The binder, a nanobody, covers a patch on the target where two kinds of surface meet. Strands and loops supply small and greasy side chains, while basic and acidic residues lie around them. The target is a non-heme iron oxygenase ferredoxin subunit from a Bacillota bacterium, possibly one domain of a longer protein.

Target sequence: MAEWIRLAEASEMKVGEARRFVVGNQAIALFRLADGFFAIGDRCSHAEASLAESDVDPEAGEVACHRHGARFDIRTGKNLSLPATRPVPRFPVRVVDGQVEVAIE

Starting nanobody: EVQLVESGGGQVETGGSLRLSCQASGSYGRLIFMAWFRQRPGKEREFVATIDAADGDTTYGSSVKGRFTISRDNAKSTVYLQMNSLKPEDTAVYYCYALFDESSSWGQGTQVTVSS

Computed backbone of the complex, before any changes:
Amino acid sequence: MAEWIRLAEASEMKVGEARRFVVGNQAIALFRLADGFFAIGDRCSHAEASLAESDVDPEAGEVACHRHGARFDIRTGKNLSLPATRPVPRFPVRVVDGQVEVAIE
Amino acid sequence: EVQLVESGGGQVETGGSLRLSCQASGSYGRLIFMAWFRQRPGKEREFVATIDAADGDTTYGSSVKGRFTISRDNAKSTVYLQMNSLKPEDTAVYYCYALFDESSSWGQGTQVTVSS
């Protein structure tokens, strides 16, 4: 059974905002977009860089790694441009009692 | 199950105004935020505006900022989109989106057509 972990109060994150969390051994970037909250692995697959601290394009739903500009799809974790050649993991997200939760196996 | 119903679409001349409404009905939890999206011909769905239920904070897409205003009736799960200074590029199907505790939903869409 997946364990749901409380990360943040939903009302405290604005569209385009990202926050970094560490849950067990997994660094997670949580993003607020206009259609909800999304969680992907925070470590850029090309370099040691935080996606939560990188450049978010909320209209495109993309984040550009601040080290080398590799773009990732925020909703899926898919790598969209070089130098990234691998996706980052995606984690299910829900909102319960106004709190954003992530599912970790 | 929650249903969102958009209304207020139609045809209008360039420079005109329209007001869209979206009302939530059915069974749903506490509202977190509501939003408008649109899908222009041949394009992917794009966000237009959001409004947060807790503090009323709003965010707008760059192409509509200054011309469109999102608002909400705090006593109801109803959101509005006032569209002023309409341009032909605003022609699209407009979709309402809402996130609630434990659920989310998209409306069926309402057509807005802006003639030259």

Numbering runs sequentially along each chain as shown, not by an antibody scheme. All structures and binding effects described here were computed by a prediction model; none was measured in a laboratory.

In the starting model, binder CDR1 placed I32 on target V95 and F33 across target R32, A34, D35 and G36. From CDR2, T50 touched target A34, T59 touched target V15, and D52 formed a salt bridge with target R32. In CDR3, Y97 met target D35, L99 met target F37, and D101 hydrogen-bonded to the backbone of target D97 and G98. Framework residues F37, F47, S62 and W106 completed the contact. Each round changed the running best, and a change was kept only if predicted affinity rose.

## Round 1: F33L/A54L

This round combined F33L in CDR1 with A54L in CDR2. Predicted affinity was far lower, and neither change was kept. F33 had covered target R32, A34, D35 and G36, whereas A54 made only slight contact with target S11. The model could not place the variant with confidence, so its new contacts are unknown. Loss of the aromatic ring at 33 may have contributed, but the pair was not separated.

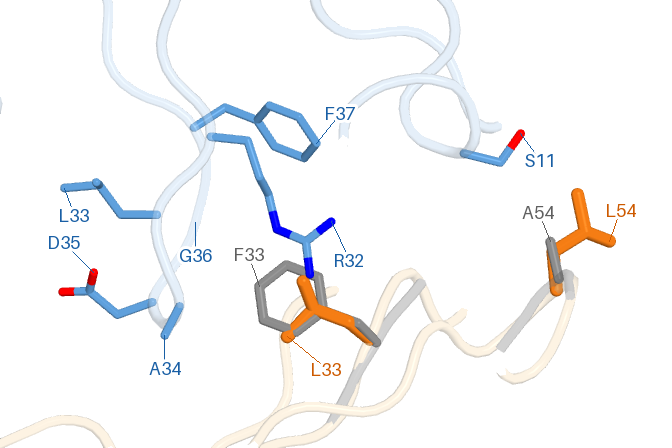
Close-up of F33L/A54L on the earlier pose, with the old side chains gray, the new ones orange and target residues, including R32, A34, D35 and G36, blue. The close-ups each come from a single predicted structure, whose polar contacts are dashed; the discussion ignores those that don't recur across predictions.

## Round 2: T59D/D101K

T59D altered the end of CDR2, and D101K reversed a charge in CDR3. The double variant was expected to be a far weaker binder, so the running best stood. T59 had rested on target V15. D101 had touched target V96 and D97 and hydrogen-bonded to the backbone of D97 and G98, despite the like charge of D97. No reliable arrangement emerged for the variant. An acid beside greasy V15 may be a poor match, though either substitution could have caused the loss.

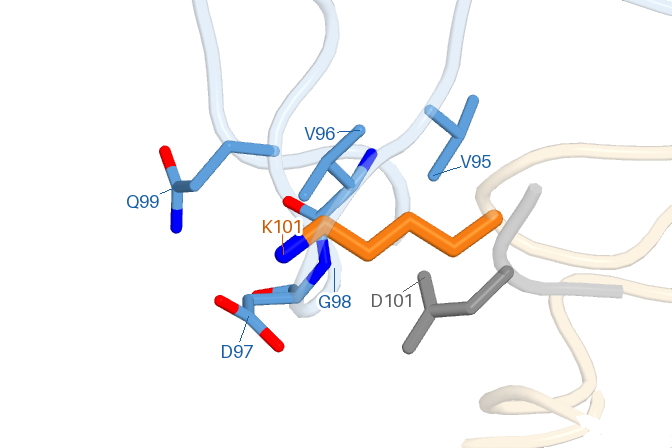
Close-up of D101K on the earlier pose, with target V96, D97 and G98.

## Round 3: I32V

Here a single CDR1 residue, I32, was shortened to valine. The substitution was expected to hurt binding severely and was dropped. I32 had packed against target V95; the variant's own contacts could not be modelled confidently. Valine is also greasy but smaller, so the likely problem is lost bulk rather than changed polarity.

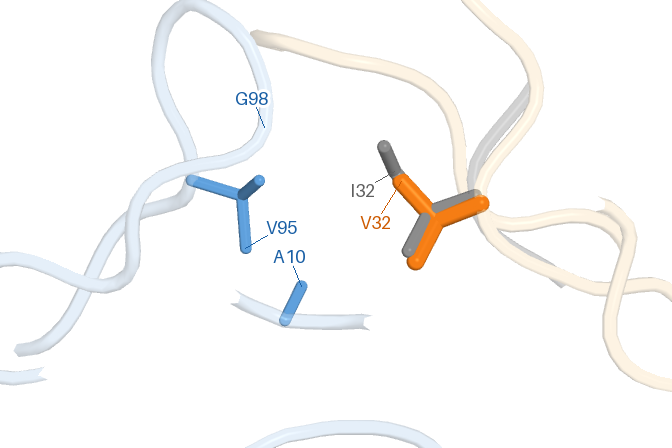
Close-up of I32V, with target A10, V95 and G98.

## Round 4: D101E

D101E kept the negative charge in CDR3 but lengthened the side chain. Predicted affinity decreased greatly, and D101 stayed. The original aspartate touched target V96 and D97 and hydrogen-bonded to the backbone of D97 and G98. With no dependable pose for E101, the fate of those contacts is uncertain. Since charge was preserved, the extra length is the probable difficulty.

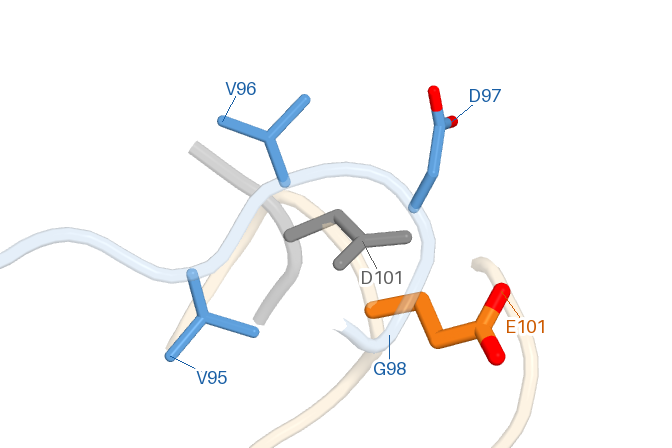
Close-up of D101E, with target V95, V96, D97 and G98.

## Round 5: D52E

The same kind of lengthening was applied in CDR2, at D52. This time predicted affinity was higher, and E52 entered the running best. D52 had formed a salt bridge with target R32. E52 kept it and also packed on target K14. A longer acid probably suited this basic pair by reaching both residues.

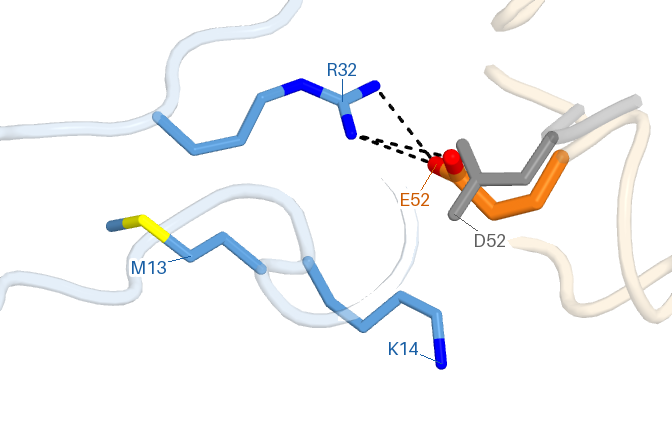
Close-up of D52E, with target M13, K14 and R32.

## Round 6: R30N/I32L

Two CDR1 residues changed together: R30N removed a positive charge, and I32L rearranged a greasy side chain. The pair was expected to be a far weaker binder and was not retained. R30 had only grazed target D97 and G98, while I32 packed on target V95. The variant's interface could not be resolved with confidence. Leucine matches isoleucine in size but differs in shape, which may matter at V95; the contribution of R30N remains unseparated.

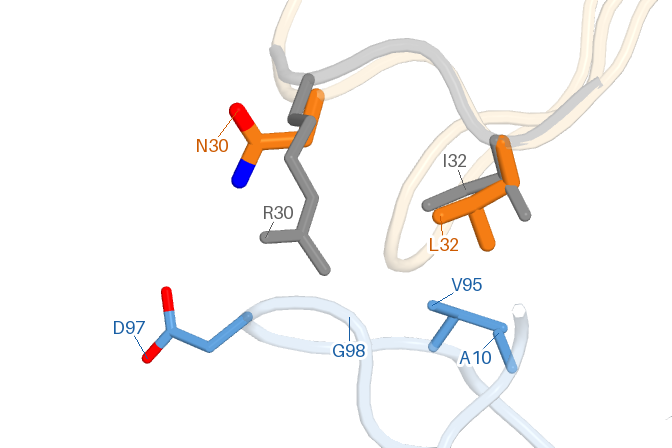
Close-up of R30N/I32L on the earlier pose, with target A10, V95, D97 and G98.

## Round 7: T50I/Y97N

T50I made a CDR2 position greasier, while Y97N replaced a CDR3 aromatic with a small polar residue. Predicted affinity was far lower, leaving the running best unchanged. T50 had packed on target V15 and A34. Y97 had packed on target D35 and hydrogen-bonded to its backbone. Neither new side chain could be placed reliably. Asparagine lacks tyrosine's ring, a plausible cost, but T50I could also have contributed.

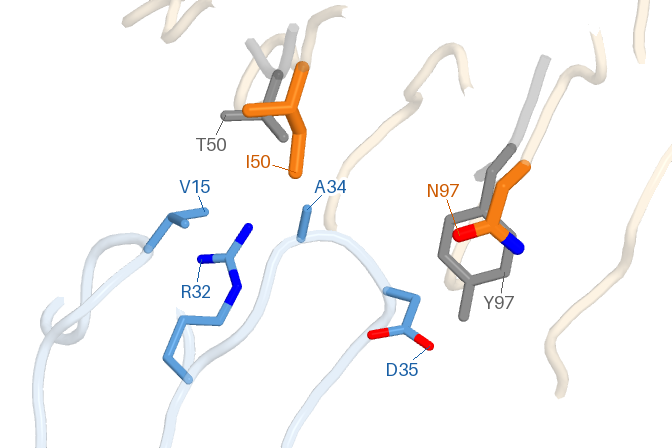
Close-up of T50I/Y97N, with target V15, R32, A34 and D35.

## Round 8: D57W

D57W exchanged a small acid in CDR2 for a large aromatic residue. The variant was expected to be a stronger binder, and W57 joined E52 in the running best. Both D57 and W57 packed on target K14, so the list of contacts does not explain the gain. Tryptophan's larger, aromatic surface may simply suit the lysine better.

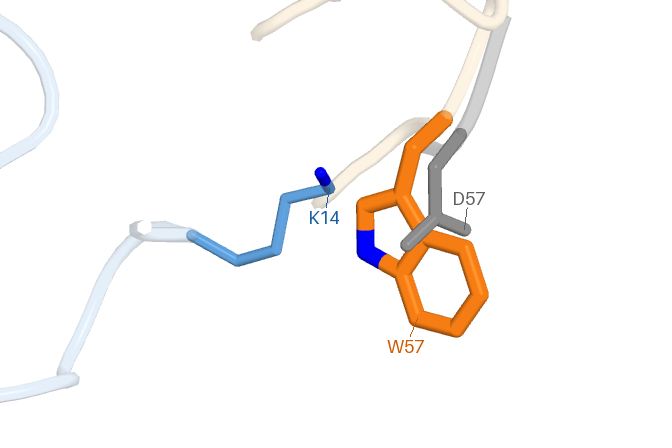
Close-up of D57W, with target K14.

## Round 9: W57D/L99A

W57D restored the earlier CDR2 residue, and L99A trimmed a CDR3 side chain. Together they were expected to hurt binding badly, so W57 and L99 remained. D57 still packed on target K14, but A99 lost L99's contact with target F37, and binder F47 no longer touched target E59. The design with D57 and L99 had already been the running best after Round 5, so most of this drop probably involved L99A and its lost bulk.

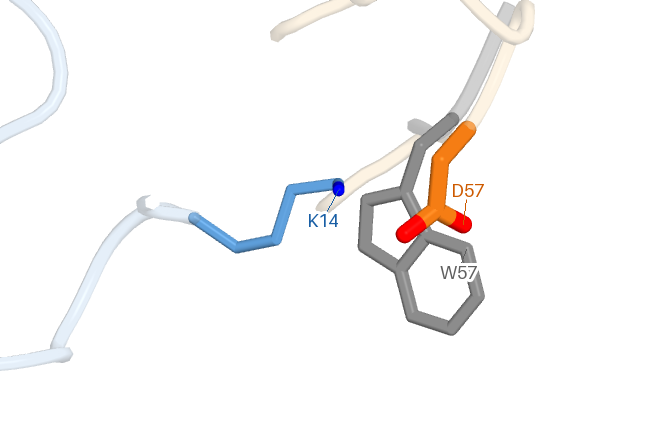
Close-up of W57D, with target K14.

## Round 10: F33D/D101V

F33D put a charge in CDR1, and D101V removed one from CDR3. Predicted affinity decreased sharply, and both originals were kept. F33 had covered target R32, A34, D35 and G36; D101 had packed on target D97 and hydrogen-bonded to the backbone of D97 and G98. The variant gave no trustworthy pose. Valine's side chain cannot form those hydrogen bonds, while F33D sacrificed an aromatic surface; their separate costs are unknown.

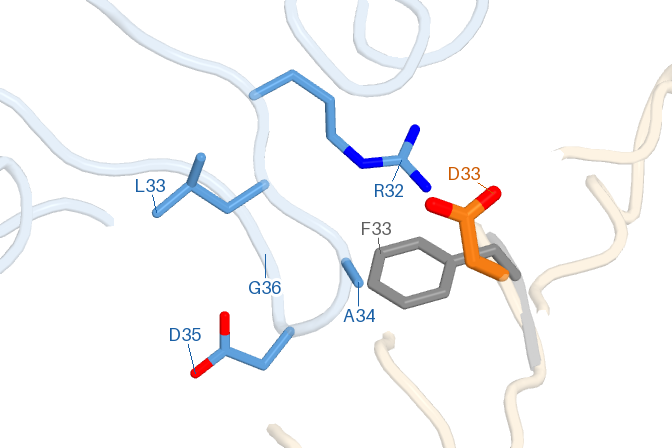
Close-up of F33D on the earlier pose, with target R32, A34, D35 and G36.

## Round 11: F33W/D55L

F33W enlarged the CDR1 aromatic, and D55L replaced a CDR2 acid with a greasy residue. The combination was expected to be a far weaker binder and was rejected. F33 had spanned target R32 to G36, apart from L33, and D55 had formed a salt bridge with target K14. The variant's contacts were too uncertain to interpret. Leucine cannot make a salt bridge, but tryptophan's extra size may also have been unwelcome.

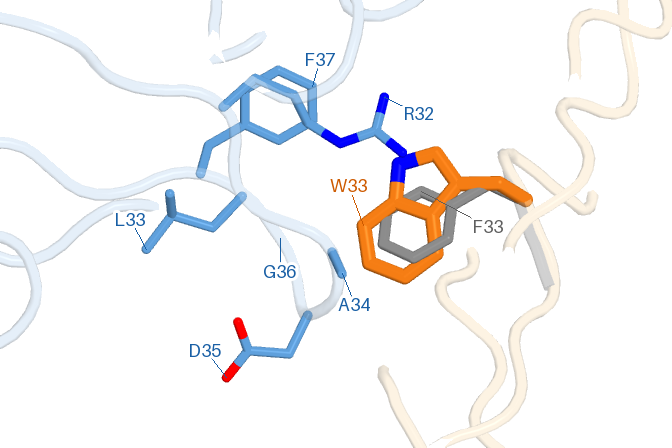
Close-up of F33W on the earlier pose, with target R32, A34, D35, G36 and F37.

## Round 12: E52D/L99Y

E52D returned CDR2 position 52 to its starting residue, while L99Y introduced a CDR3 aromatic. Predicted affinity increased, and both substitutions were carried forward alongside W57. D52 now formed salt bridges with target K14 and R32; E52 had bridged only R32 while packing on K14. Y99 touched target D35, G36, F37 and V95, where L99 had touched F37 alone. The broader aromatic contact is a likely source of the gain, although the two changes were not tested apart.

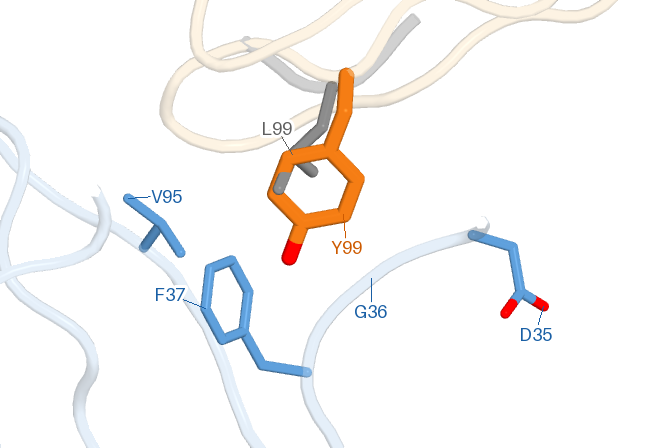
Close-up of L99Y, with target D35, G36, F37 and V95.

## Round 13: T59K/D101W

T59K placed a positive charge in CDR2, and D101W put a bulky aromatic in CDR3. The pair was expected to hurt binding greatly, and neither entered the running best. T59 had packed on target V15, and D101 had engaged target V96, D97 and G98. No firm pose was obtained. Tryptophan is much larger than aspartate and uncharged, a plausible mismatch, but T59K may share the blame.

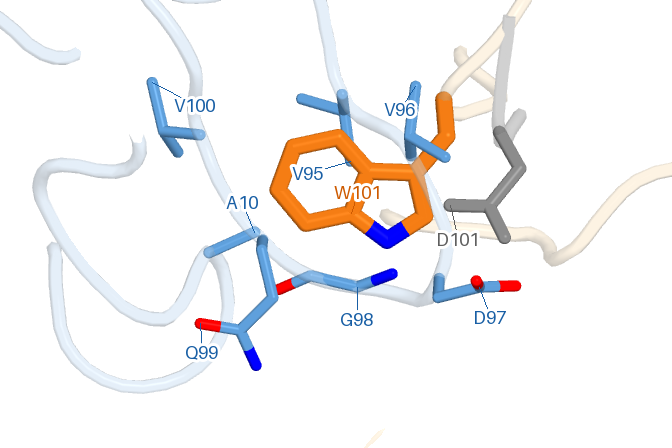
Close-up of D101W on the earlier pose, with target V95, V96, D97 and G98.

## Round 14: Y99A

Y99A cut the recently introduced CDR3 tyrosine back to a methyl group. Its predicted affinity was far lower, so Y99 stayed. The tyrosine had packed on target D35, G36, F37 and V95. Alanine's contacts could not be assigned confidently, but its small size offers little to cover that surface.

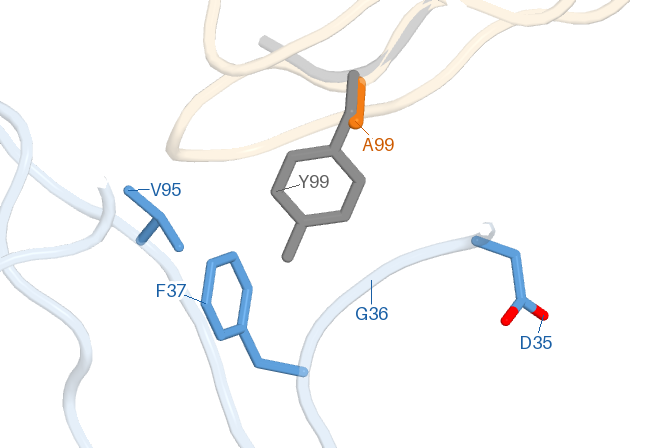
Close-up of Y99A on the earlier pose, with target D35, G36, F37 and V95.

## Round 15: Y99D

At the same CDR3 position, Y99D introduced a small acid. This too was expected to be a far weaker binder, and the running best did not change. The contacts at stake were again those of Y99 with target D35, G36, F37 and V95; those of D99 could not be determined. A charged side chain is a poor substitute for an aromatic one beside F37 and V95.

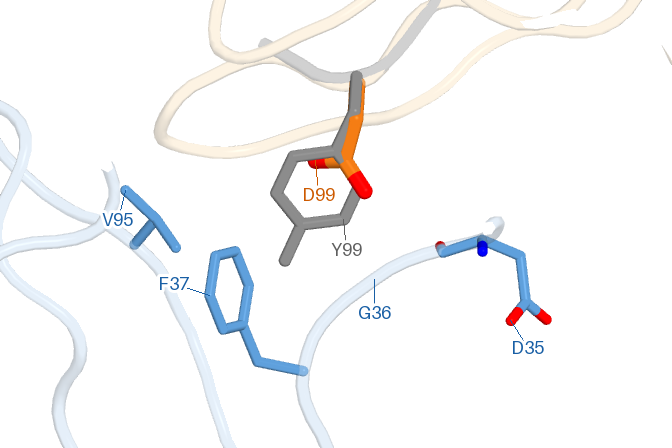
Close-up of Y99D on the earlier pose, with target D35, G36, F37 and V95.

## Round 16: D55E

D55E lengthened an acid in CDR2 without changing its charge. Predicted affinity was lower, though the drop was less severe than in many rounds, and D55 was retained. D55 had formed a salt bridge with target K14, whereas E55 only brushed target S11. Binder D52 also lost its salt bridges with K14 and R32 and moved onto S11, while T50 lost A34. The extra length apparently disturbed the charge pairing.

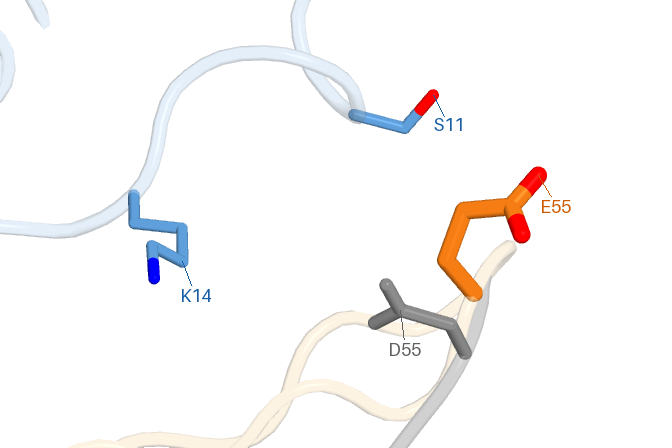
Close-up of D55E, with target S11 and K14.

## Round 17: R30T

R30T replaced a long, charged CDR1 side chain with a short polar one. Predicted affinity was essentially unchanged, and R30 was kept. R30 had packed on target D97 and hydrogen-bonded to its backbone; T30 made no lasting contact. That interaction therefore seems to add little to the predicted binding.

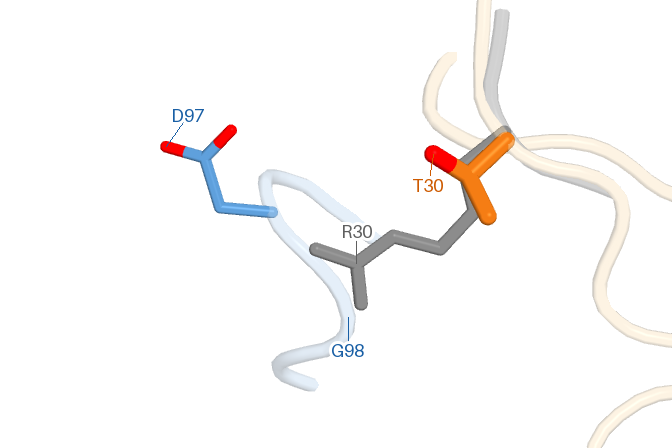
Close-up of R30T, with target D97 and G98.

## The final design

The best design overall was the one reached in Round 12. It differs from the start by D57W and L99Y, with D52 restored, and its predicted affinity is far higher than that of the starting nanobody.

Final nanobody: EVQLVESGGGQVETGGSLRLSCQASGSYGRLIFMAWFRQRPGKEREFVATIDAADGWTTYGSSVKGRFTISRDNAKSTVYLQMNSLKPEDTAVYYCYAYFDESSSWGQGTQVTVSS

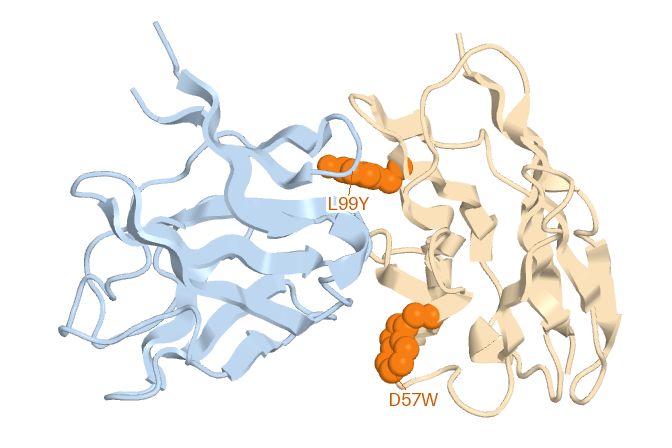
The whole final complex, with the target pale blue, the binder pale orange and the side chains that differ from the start shown as orange spheres.

## What this target wants from a binder

The predictions favor an aromatic residue at binder position 99, where tyrosine covers target D35, G36, F37 and V95. Alanine and aspartate each failed there alone. Isoleucine is favored at 32, against target V95: valine failed alone, and leucine failed alongside R30N.

Near target K14 and R32, the predictions favor acids at 52 and 55. Position 52 accepted both aspartate and glutamate, but 55 favored aspartate over the longer glutamate. Tryptophan is preferred to aspartate at 57, beside K14.

Aspartate at 101 is best left alone. Glutamate failed by itself, and lysine, valine and tryptophan failed in pairs. Phenylalanine at 33 also looks important, but leucine, aspartate and tryptophan were all tried with partners, so the evidence is less direct. The same caution applies to T50, T59 and Y97. Position 30 appears more forgiving, at least toward threonine.

Overall, the predictions favor broad aromatic cover over target F37 and V95, compact acids facing K14 and R32, and an unchanged D101 beside D97 and G98. They warn against trimming the greasy contacts or placing a charge at position 99.